The starting design is a 66-residue minibinder directed at an ATP-binding protein from Actinomycetota. All structures and binding outcomes described here are computed predictions, not measurements.

Target sequence: MTCPAERAWCVVVPHQPRGARMARHRLSTELVDTIRPGFLADVVAVLAELVGNSVLHAQPLPGEVIRVAWRHHVEGDTDVVQVRVTDGGGAAPPQVRDTDLDSLDGRGLHIVTALATSWGADRDGLGQSVWAELRAPAGEPTAPPGGATAATDLLARR

Starting binder sequence: MIELRFNVSKSFRDEVRRIFWYLSKRFSIHPLSIEIGRDDSVSFFTEDEDMAREVRRQIRELQRRQ

Structure prediction before any mutation:
Amino acid sequence: MTCPAERAWCVVVPHQPRGARMARHRLSTELVDTIRPGFLADVVAVLAELVGNSVLHAQPLPGEVIRVAWRHHVEGDTDVVQVRVTDGGGAAPPQVRDTDLDSLDGRGLHIVTALATSWGADRDGLGQSVWAELRAPAGEPTAPPGGATAATDLLARR
Amino acid sequence: MIELRFNVSKSFRDEVRRIFWYLSKRFSIHPLSIEIGRDDSVSFFTEDEDMAREVRRQIRELQRRQ
């Protein structure tokens, strides 16, 4: 009856465009019955940007992979999701620029700045991580309307 | 999938989270997930036996401090 207070996941995907598809699919599958569809779409968009940035601009971790993690918990009536992507690092840390539309670096985290309540980067002995946190009003995820079809859809083909 | 169930006081939830992230970073070639219950229950999920042994070691050490 009662959902867990907090759930977190850490998965590994290839440092390739198909890894981004795998990460999106896995996150969608795990959260589809937990948060509202509109919020899930926002979380997926942020994750896609972080993984895409990693694939395009950073070195992989050993084994040619990226680590992708996310966490969900509820604060009062608010769903809180944090996503995190860890890779081997690269040139400069990810940047957000609101004053230079021609800068490739300034375009890397546009979705994050539009949708996340906070974000940051850190480095540990394993690699470089970029994370983002999103918040939305909580819904009633345990009474599915019978429309949980997106996770069984065509994502595995990409 | 190996489920590892523990009873850990709610007052040590920050320590449980730190252990999860530590293990996810240090031994990260395998998927790892966690559910933290509204009671004292904590469950880790992994497909790897070596990871499972390390989860048990870390949580056992935490439980010794309770």

The binder lays its second strand alongside a target strand. Backbone hydrogen bonds join binder Leu32 to target Cys10, Ile34 to target Ala8, and Ile36 to target Ala5 and Glu6. The binder's first helix sits beside this pairing, with Phe20, Trp21 and Ser24 against a largely nonpolar surface. On either side of them, binder Arg17 and Lys25 form salt bridges with target Glu6 and Asp124, respectively.

Each variant is made from the best design so far and compared with it. Mutations always refer to the binder.

## Leu32Glu

Leu32Glu puts an acid in the second strand, where the leucine's backbone bonds to target Cys10. Predicted affinity is severely compromised, and the mutation is dropped. The variant has no reliable bound arrangement. Glutamate could make the same backbone bond, so the fault may lie in a charged side chain unsettling the strand.

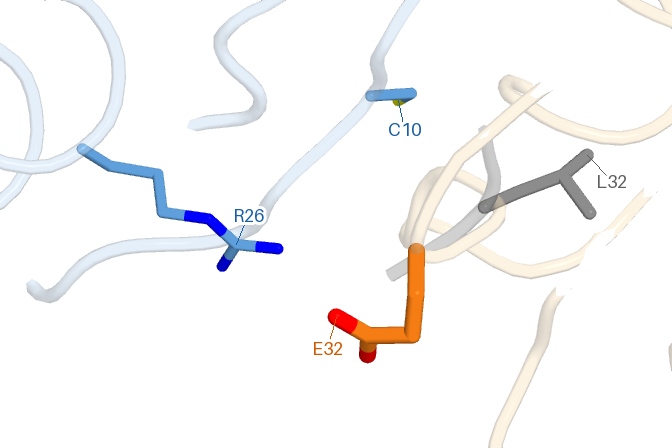
Leu32Glu is overlaid on the earlier pose near target Cys10 and Arg26, with the old side chain gray, the new one orange and target residues blue. In every panel, a dashed line is a polar contact in that particular model; the text follows the consensus of the predictions, so the two can differ.

## Glu35Gly + Ile36Trp

Binder Glu35 rests against target Pro4 and forms a salt bridge with Arg7, while Ile36 pairs with the target backbone and contacts Glu6. In the model, Glu35Gly + Ile36Trp appears highly detrimental to binding and is not kept. The binder cannot be placed with confidence. Glycine may loosen the strand and tryptophan may crowd it, but their effects cannot be separated.

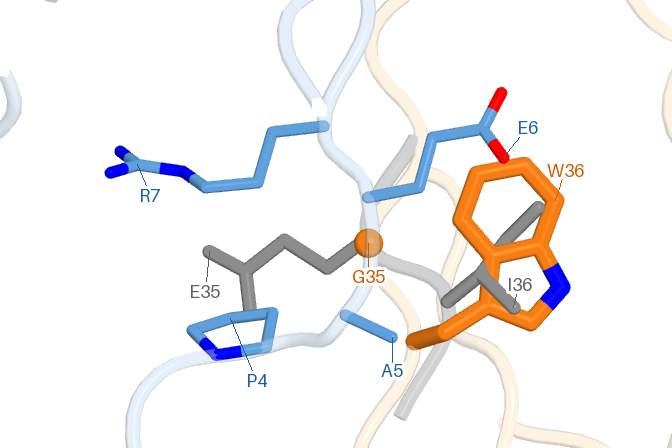
Glu35Gly + Ile36Trp is overlaid on the earlier pose beside target Pro4, Ala5, Glu6 and Arg7.

## Pro31Asp

Pro31Asp changes the loop residue just before the second strand, where proline only grazes target Cys10 and Val11. The binder bearing it is predicted to hold the target far better than the starting design, and it becomes the best design so far.

Asp31 lies against target Val11, hydrogen-bonds to the backbone of Val12 and forms a salt bridge with target Arg26. The gain probably arises because a short acidic side chain can satisfy both a backbone donor and a positive charge, extending the interface past the paired strands.

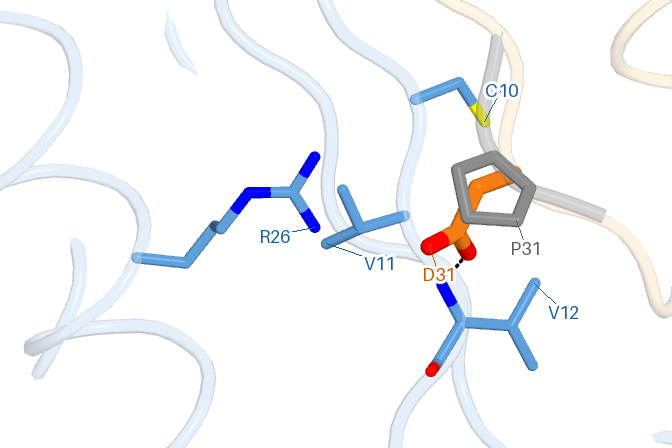
Pro31Asp is shown with target Cys10, Val11, Val12 and Arg26.

## Ile36Arg + Arg38Phe

Binder Ile36 now contacts target Glu6 and bonds to its backbone, while Arg38 brushes target Thr2, Cys3 and Pro4. As a result of Ile36Arg + Arg38Phe, predicted affinity falls sharply, and the pair is discarded. No dependable complex emerges, although arginine could in principle pair with Glu6. Losing a branched, strand-favoring isoleucine is one possible cause, but the phenylalanine may contribute.

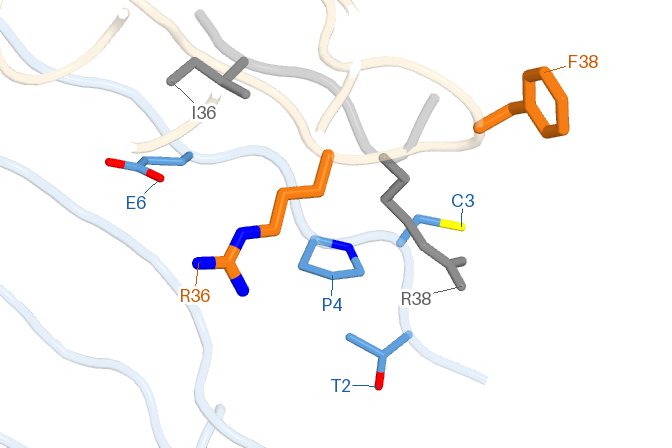
Ile36Arg + Arg38Phe is overlaid on the earlier pose near target Thr2, Cys3, Pro4 and Glu6.

## Lys25Gly

Lys25Gly removes a helix side chain that forms a salt bridge with target Asp124 and lies against Leu126. For this binder, the mutation hinders predicted binding, so lysine stays. Gly25 loses both contacts and only skims target Arg67. Lysine's charged tip and hydrocarbon stem seem suited to this mixed patch, and glycine may also weaken the helix.

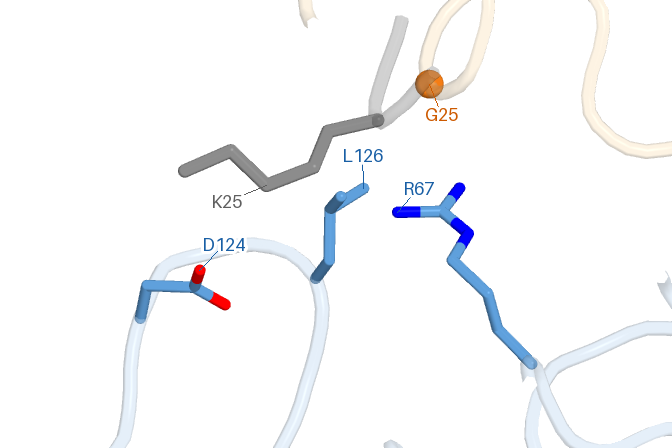
Lys25Gly is shown with target Arg67, Asp124 and Leu126.

## Asp31Glu

Asp31Glu lengthens the acid that engages target Val11, Val12 and Arg26. Against the best design so far, the variant's computed binding is judged worse, and aspartate is retained. Glu31 keeps the Val11 contact and the Arg26 salt bridge but loses the hydrogen bond to the Val12 backbone. The extra methylene probably moves the carboxylate out of position, suggesting that length matters as well as charge.

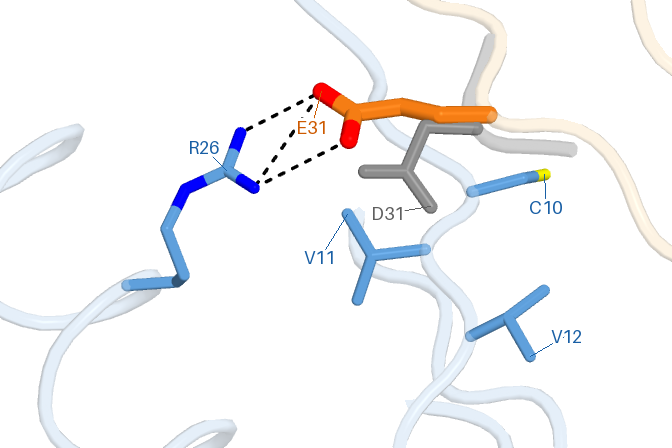
Asp31Glu is shown with target Cys10, Val11, Val12 and Arg26.

## Trp21Leu + His30Phe

Binder Trp21 rests on target Ala69, and His30 lightly touches target Cys10 and Val12. Predicted affinity for Trp21Leu + His30Phe is compromised, and neither mutation is kept. Leu21 has no stable target contact and Phe30 remains peripheral, although binder Glu35 gains contact with target Pro4. Leucine may be too short to reach the small alanine, but that change is not tested alone.

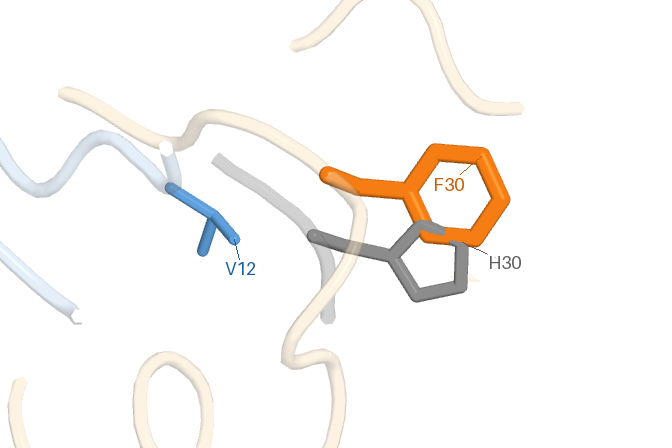
His30Phe is shown with target Val12.

## Ser24Tyr + Asp31Val

Binder Ser24 sits against target Cys10, while Asp31 bonds to target Val12 and Arg26. Ser24Tyr + Asp31Val appears strongly detrimental to modelled binding and is rejected.

Tyr24 reaches target Cys10, Arg67 and Leu126, and the binder backbone at positions 24 and 25 gains hydrogen bonds to Arg67. Val31 touches target Val11 and Arg26 but makes neither of aspartate's polar interactions. That loss plausibly outweighs the added contacts, though tyrosine's bulk may carry its own cost.

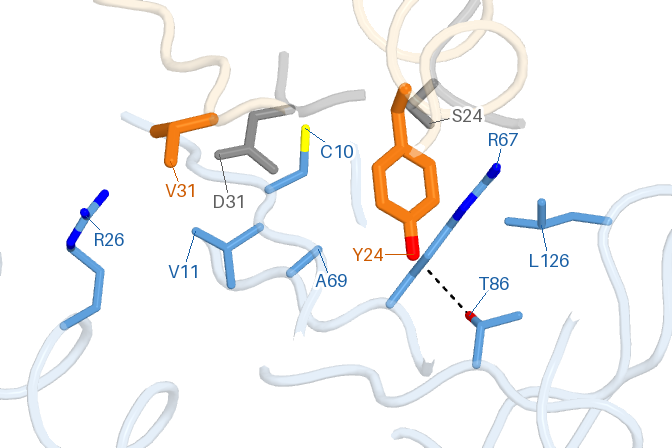
Ser24Tyr + Asp31Val is shown with target residues including Cys10, Val11, Arg26, Arg67 and Leu126.

## Phe27Leu + Ile34Leu

Binder Phe27 makes no lasting target contact, whereas Ile34 lies against target Ala8 and bonds to its backbone. The binder bearing Phe27Leu + Ile34Leu is expected to attach less well than the best design so far and is set aside. Leu34 keeps the backbone bond but loses the packing, while binder Glu35 picks up target Pro4. Isoleucine's shape may fit Ala8 better, and Leu27 could also disturb the binder's own fold.

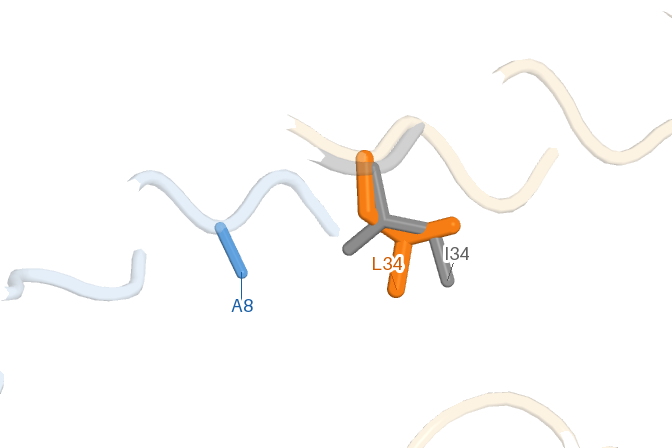
Ile34Leu is shown with target Ala8.

## Phe20Met + Ser33Pro

Binder Phe20 covers target Ala8 and Trp9, and Ser33 also touches that tryptophan. With Phe20Met + Ser33Pro, computed affinity decreases steeply, and the pair is dropped. The model finds no trustworthy placement. Proline lacks a backbone NH and fits poorly within strands, so it may distort the pairing, while methionine gives up an aromatic surface.

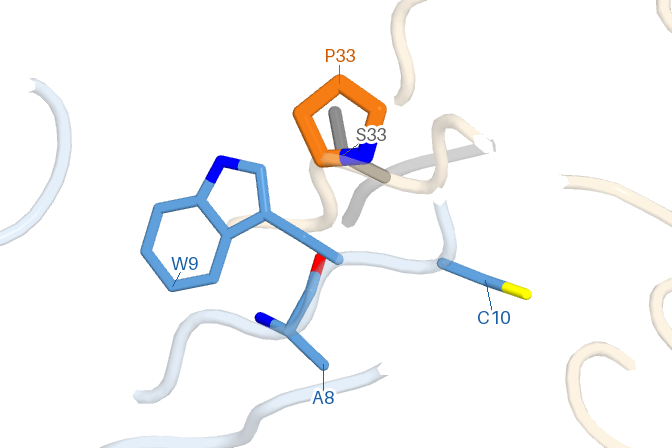
Ser33Pro is overlaid on the earlier pose beside target Ala8, Trp9 and Cys10.

## Asp31Lys + Arg38Lys

Asp31Lys + Arg38Lys reverses the charge facing target Arg26 and alters a loop residue that grazes the target's N-terminus. For this binder, the pair greatly hinders predicted binding and is not adopted. The bound position becomes uncertain. Repulsion between Lys31 and target Arg26 is a likely cause, consistent with the other substitutions at 31, although Arg38Lys cannot be excluded.

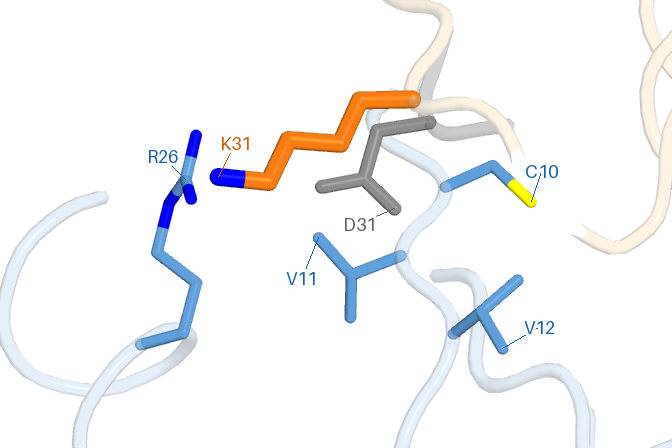
Asp31Lys is shown with target Cys10, Val11, Val12 and Arg26.

## Phe20Leu + Arg38Gln

Phe20Leu + Arg38Gln removes the ring lying on target Ala8 and Trp9 and neutralizes the residue near target Thr2 to Pro4. Predicted binding is judged far worse than that of the best design so far, which stands. No convincing complex is obtained. Both replacements of Phe20 accompany large losses, suggesting that its ring matters, but each comes with a second mutation.

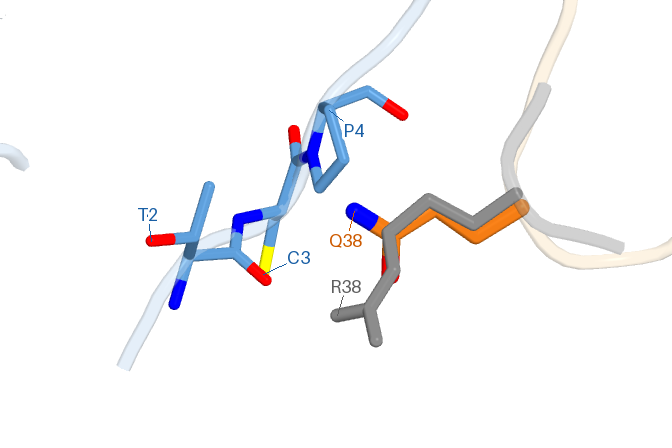
Arg38Gln is overlaid on the earlier pose near target Thr2, Cys3 and Pro4.

## His30Glu + Ser33Leu

Binder His30 skims target Cys10 and Val12, and Ser33 contacts target Trp9. Modelled affinity for His30Glu + Ser33Leu is heavily compromised, so both original residues stay. Glu30 and Leu33 keep the same partners as their predecessors, and binder Glu35 adds contact with target Pro4. These contacts do not explain the loss.

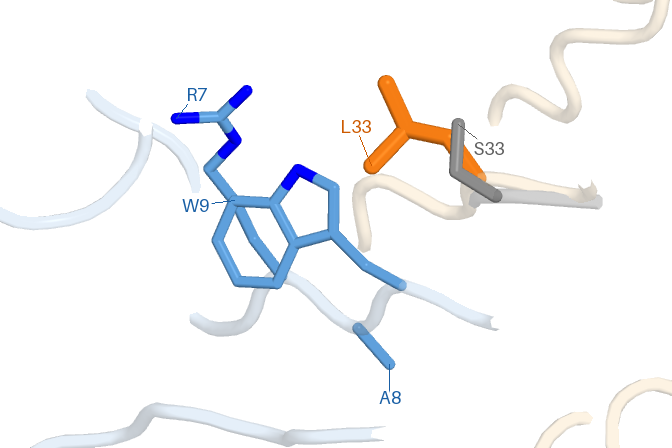
Ser33Leu is shown with target Arg7, Ala8 and Trp9.

## Arg17Asn + Glu35Met

Binder Arg17 forms a salt bridge with target Glu6, though it also lies near the like-charged target Arg71. Binder Glu35 rests on target Arg7. Arg17Asn + Glu35Met appears very damaging to predicted binding and is discarded. The variant cannot be reliably positioned, perhaps because it removes the charges that complement both Glu6 and Arg7.

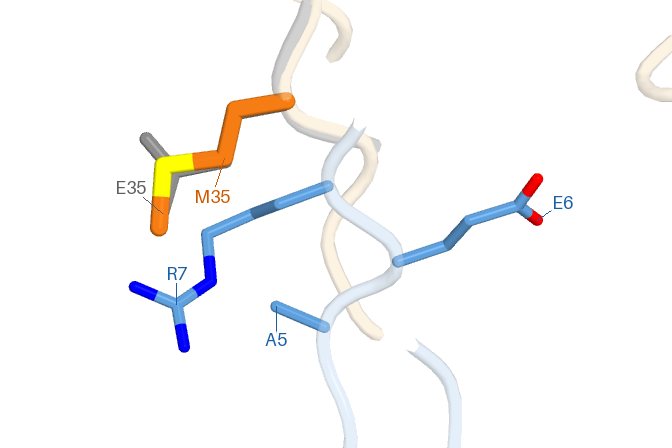
Glu35Met is overlaid on the earlier pose beside target Ala5, Glu6 and Arg7.

## Ser24Thr + Glu35Asp

Binder Ser24 contacts target Cys10, and Glu35 currently touches target Arg7 without a salt bridge. The binder bearing Ser24Thr + Glu35Asp is predicted to hold the target better than the best design so far, and both mutations join Pro31Asp.

Thr24 keeps the Cys10 contact and hydrogen-bonds to target Arg67 through both backbone and side chain. Asp35 forms a salt bridge with Arg7. Each change preserves the residue's chemistry while apparently positioning its polar group better, and either or both could account for the gain.

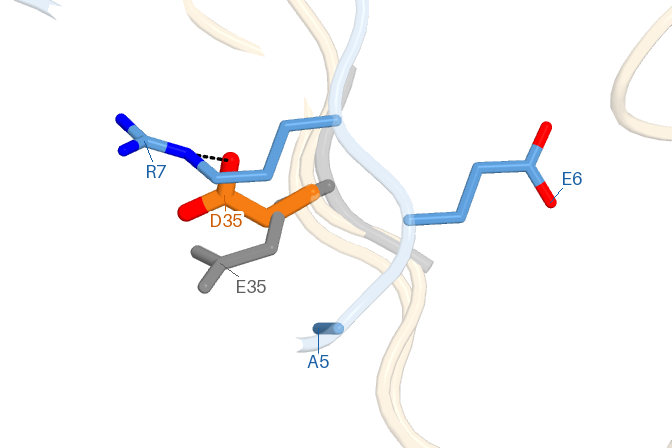
Glu35Asp is shown with target Ala5, Glu6 and Arg7.

## Ser28Tyr + Ile36Arg

The backbone of binder Ser28 bonds to target Arg67, and Ile36 pairs with target Glu6. As a result of Ser28Tyr + Ile36Arg, expected affinity drops greatly, and the variant is rejected. No well-defined binding mode remains. Every variant replacing Ile36 with a larger residue behaves this way, which implicates that position without clearing Tyr28.

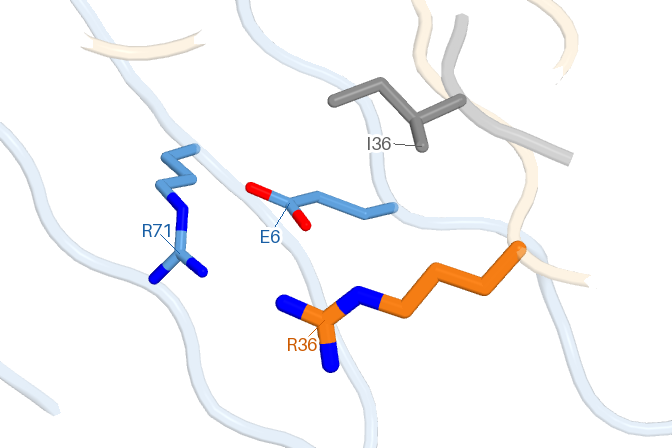
Ile36Arg is overlaid on the earlier pose near target Glu6 and Arg71.

## Lys25Gln + Ser33Glu

Binder Lys25 engages target Asp124 and Leu126, while Ser33 lies against target Trp9. For this binder, Lys25Gln + Ser33Glu hinders computed binding and is not carried forward.

Gln25 retains Leu126 but loses the salt bridge. Glu33 keeps the Trp9 contact, hydrogen-bonds to it and forms a salt bridge with target Arg7, and binder Phe20 gains contact with target Cys10. However, Glu33 also approaches the negative charge of target Glu30. This repulsion, or the loss of the Asp124 bridge seen also with Lys25Gly, may outweigh the additions.

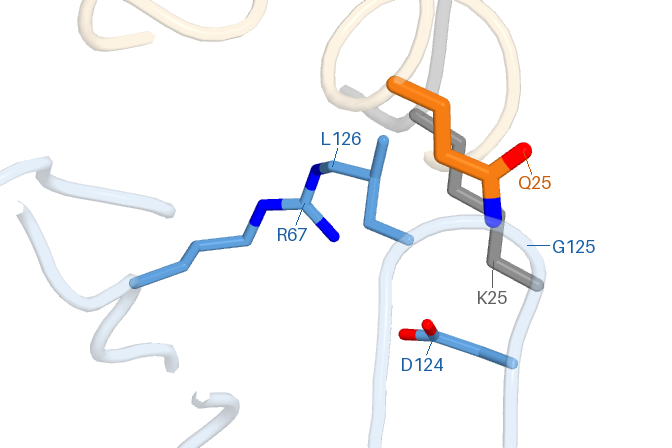
Lys25Gln is shown with target Arg67, Asp124, Gly125 and Leu126.

## Ile29Lys + Ser43Ile

Binder loop residue Ile29 brushes target Val12 and Arg67, and Ser43 in the third strand has no persistent target contact. The predicted binding of Ile29Lys + Ser43Ile is judged better, making this variant the best design so far.

Lys29 only grazes target Val12, Pro62 and Gly63, and Ile43 stays off the interface, so direct contacts do not explain the gain. Lysine may suit a loop exposed to water, and isoleucine may stabilize the binder's sheet, but neither is tested alone.

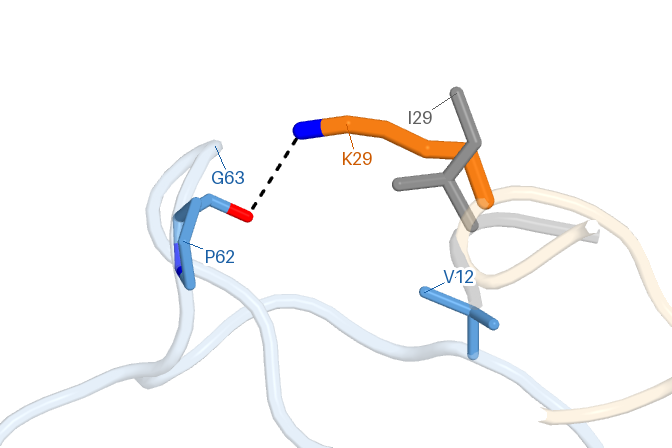
Ile29Lys is shown with target Val12, Pro62 and Gly63.

## Ser41Gly

Ser41Gly removes a third-strand side chain that has no regular contact with the target. Predicted affinity is essentially unaltered, and serine is kept. Gly41 likewise stays clear of the target, which probably explains the tolerance.

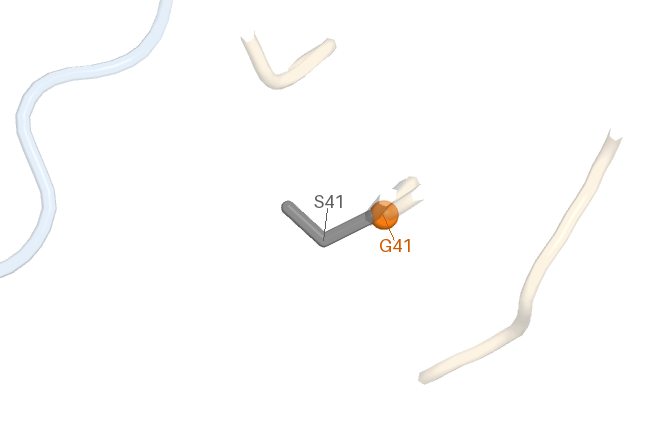
Ser41Gly is shown with no target residue close enough to be drawn.

## The best design and what the target favors

The best design overall carries Ser24Thr + Ile29Lys + Pro31Asp + Glu35Asp + Ser43Ile. It is predicted to bind far better than the starting design, and its interface is modelled with confidence.

Final binder sequence: MIELRFNVSKSFRDEVRRIFWYLTKRFSKHDLSIDIGRDDSVIFFTEDEDMAREVRRQIRELQRRQ

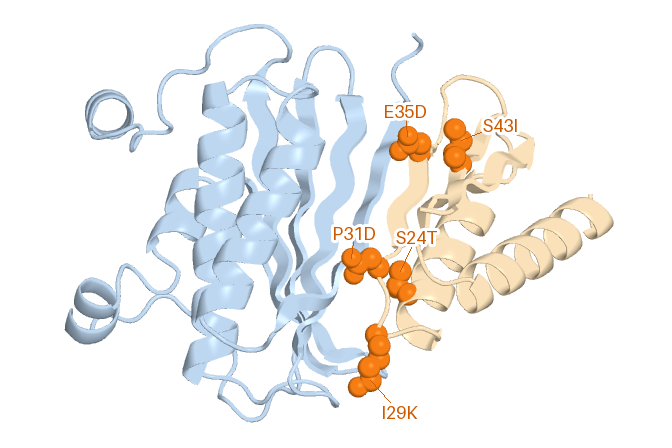
The whole final complex is shown with the target pale blue, the binder pale orange and the side chains that differ from the start as orange spheres.

The predictions favor a binder strand that pairs with target Ala5 to Cys10 through nonpolar Leu32, Ile34 and Ile36, with small Ser33 against target Trp9. The clearest side-chain preference is aspartate at binder position 31, which reaches both target Arg26 and the Val12 backbone. An acid at 35 complements target Arg7, and binder Arg38 completes this edge by bonding to the backbone of target Cys3.

On the helix, the favored pattern is aromatic Phe20 and Trp21 over target Ala8, Trp9 and Ala69, and a small hydroxyl residue at 24 beside target Cys10 and Arg67. Positive charges at 17 and 25 pair with target Glu6 and Asp124. Binder Lys29 and Ile43 are favored together for reasons that remain unclear. At the interface, only positions 25, 31 and 32 are tested singly, so the other preferences are less certain.

The predictions argue against lengthening, neutralizing or reversing the acid at 31, removing the charge at 25, and placing glutamate at 32. More tentatively, they disfavor glycine or proline in the pairing strand, larger residues at 36, and loss of the helix's aromatic rings at 20 and 21.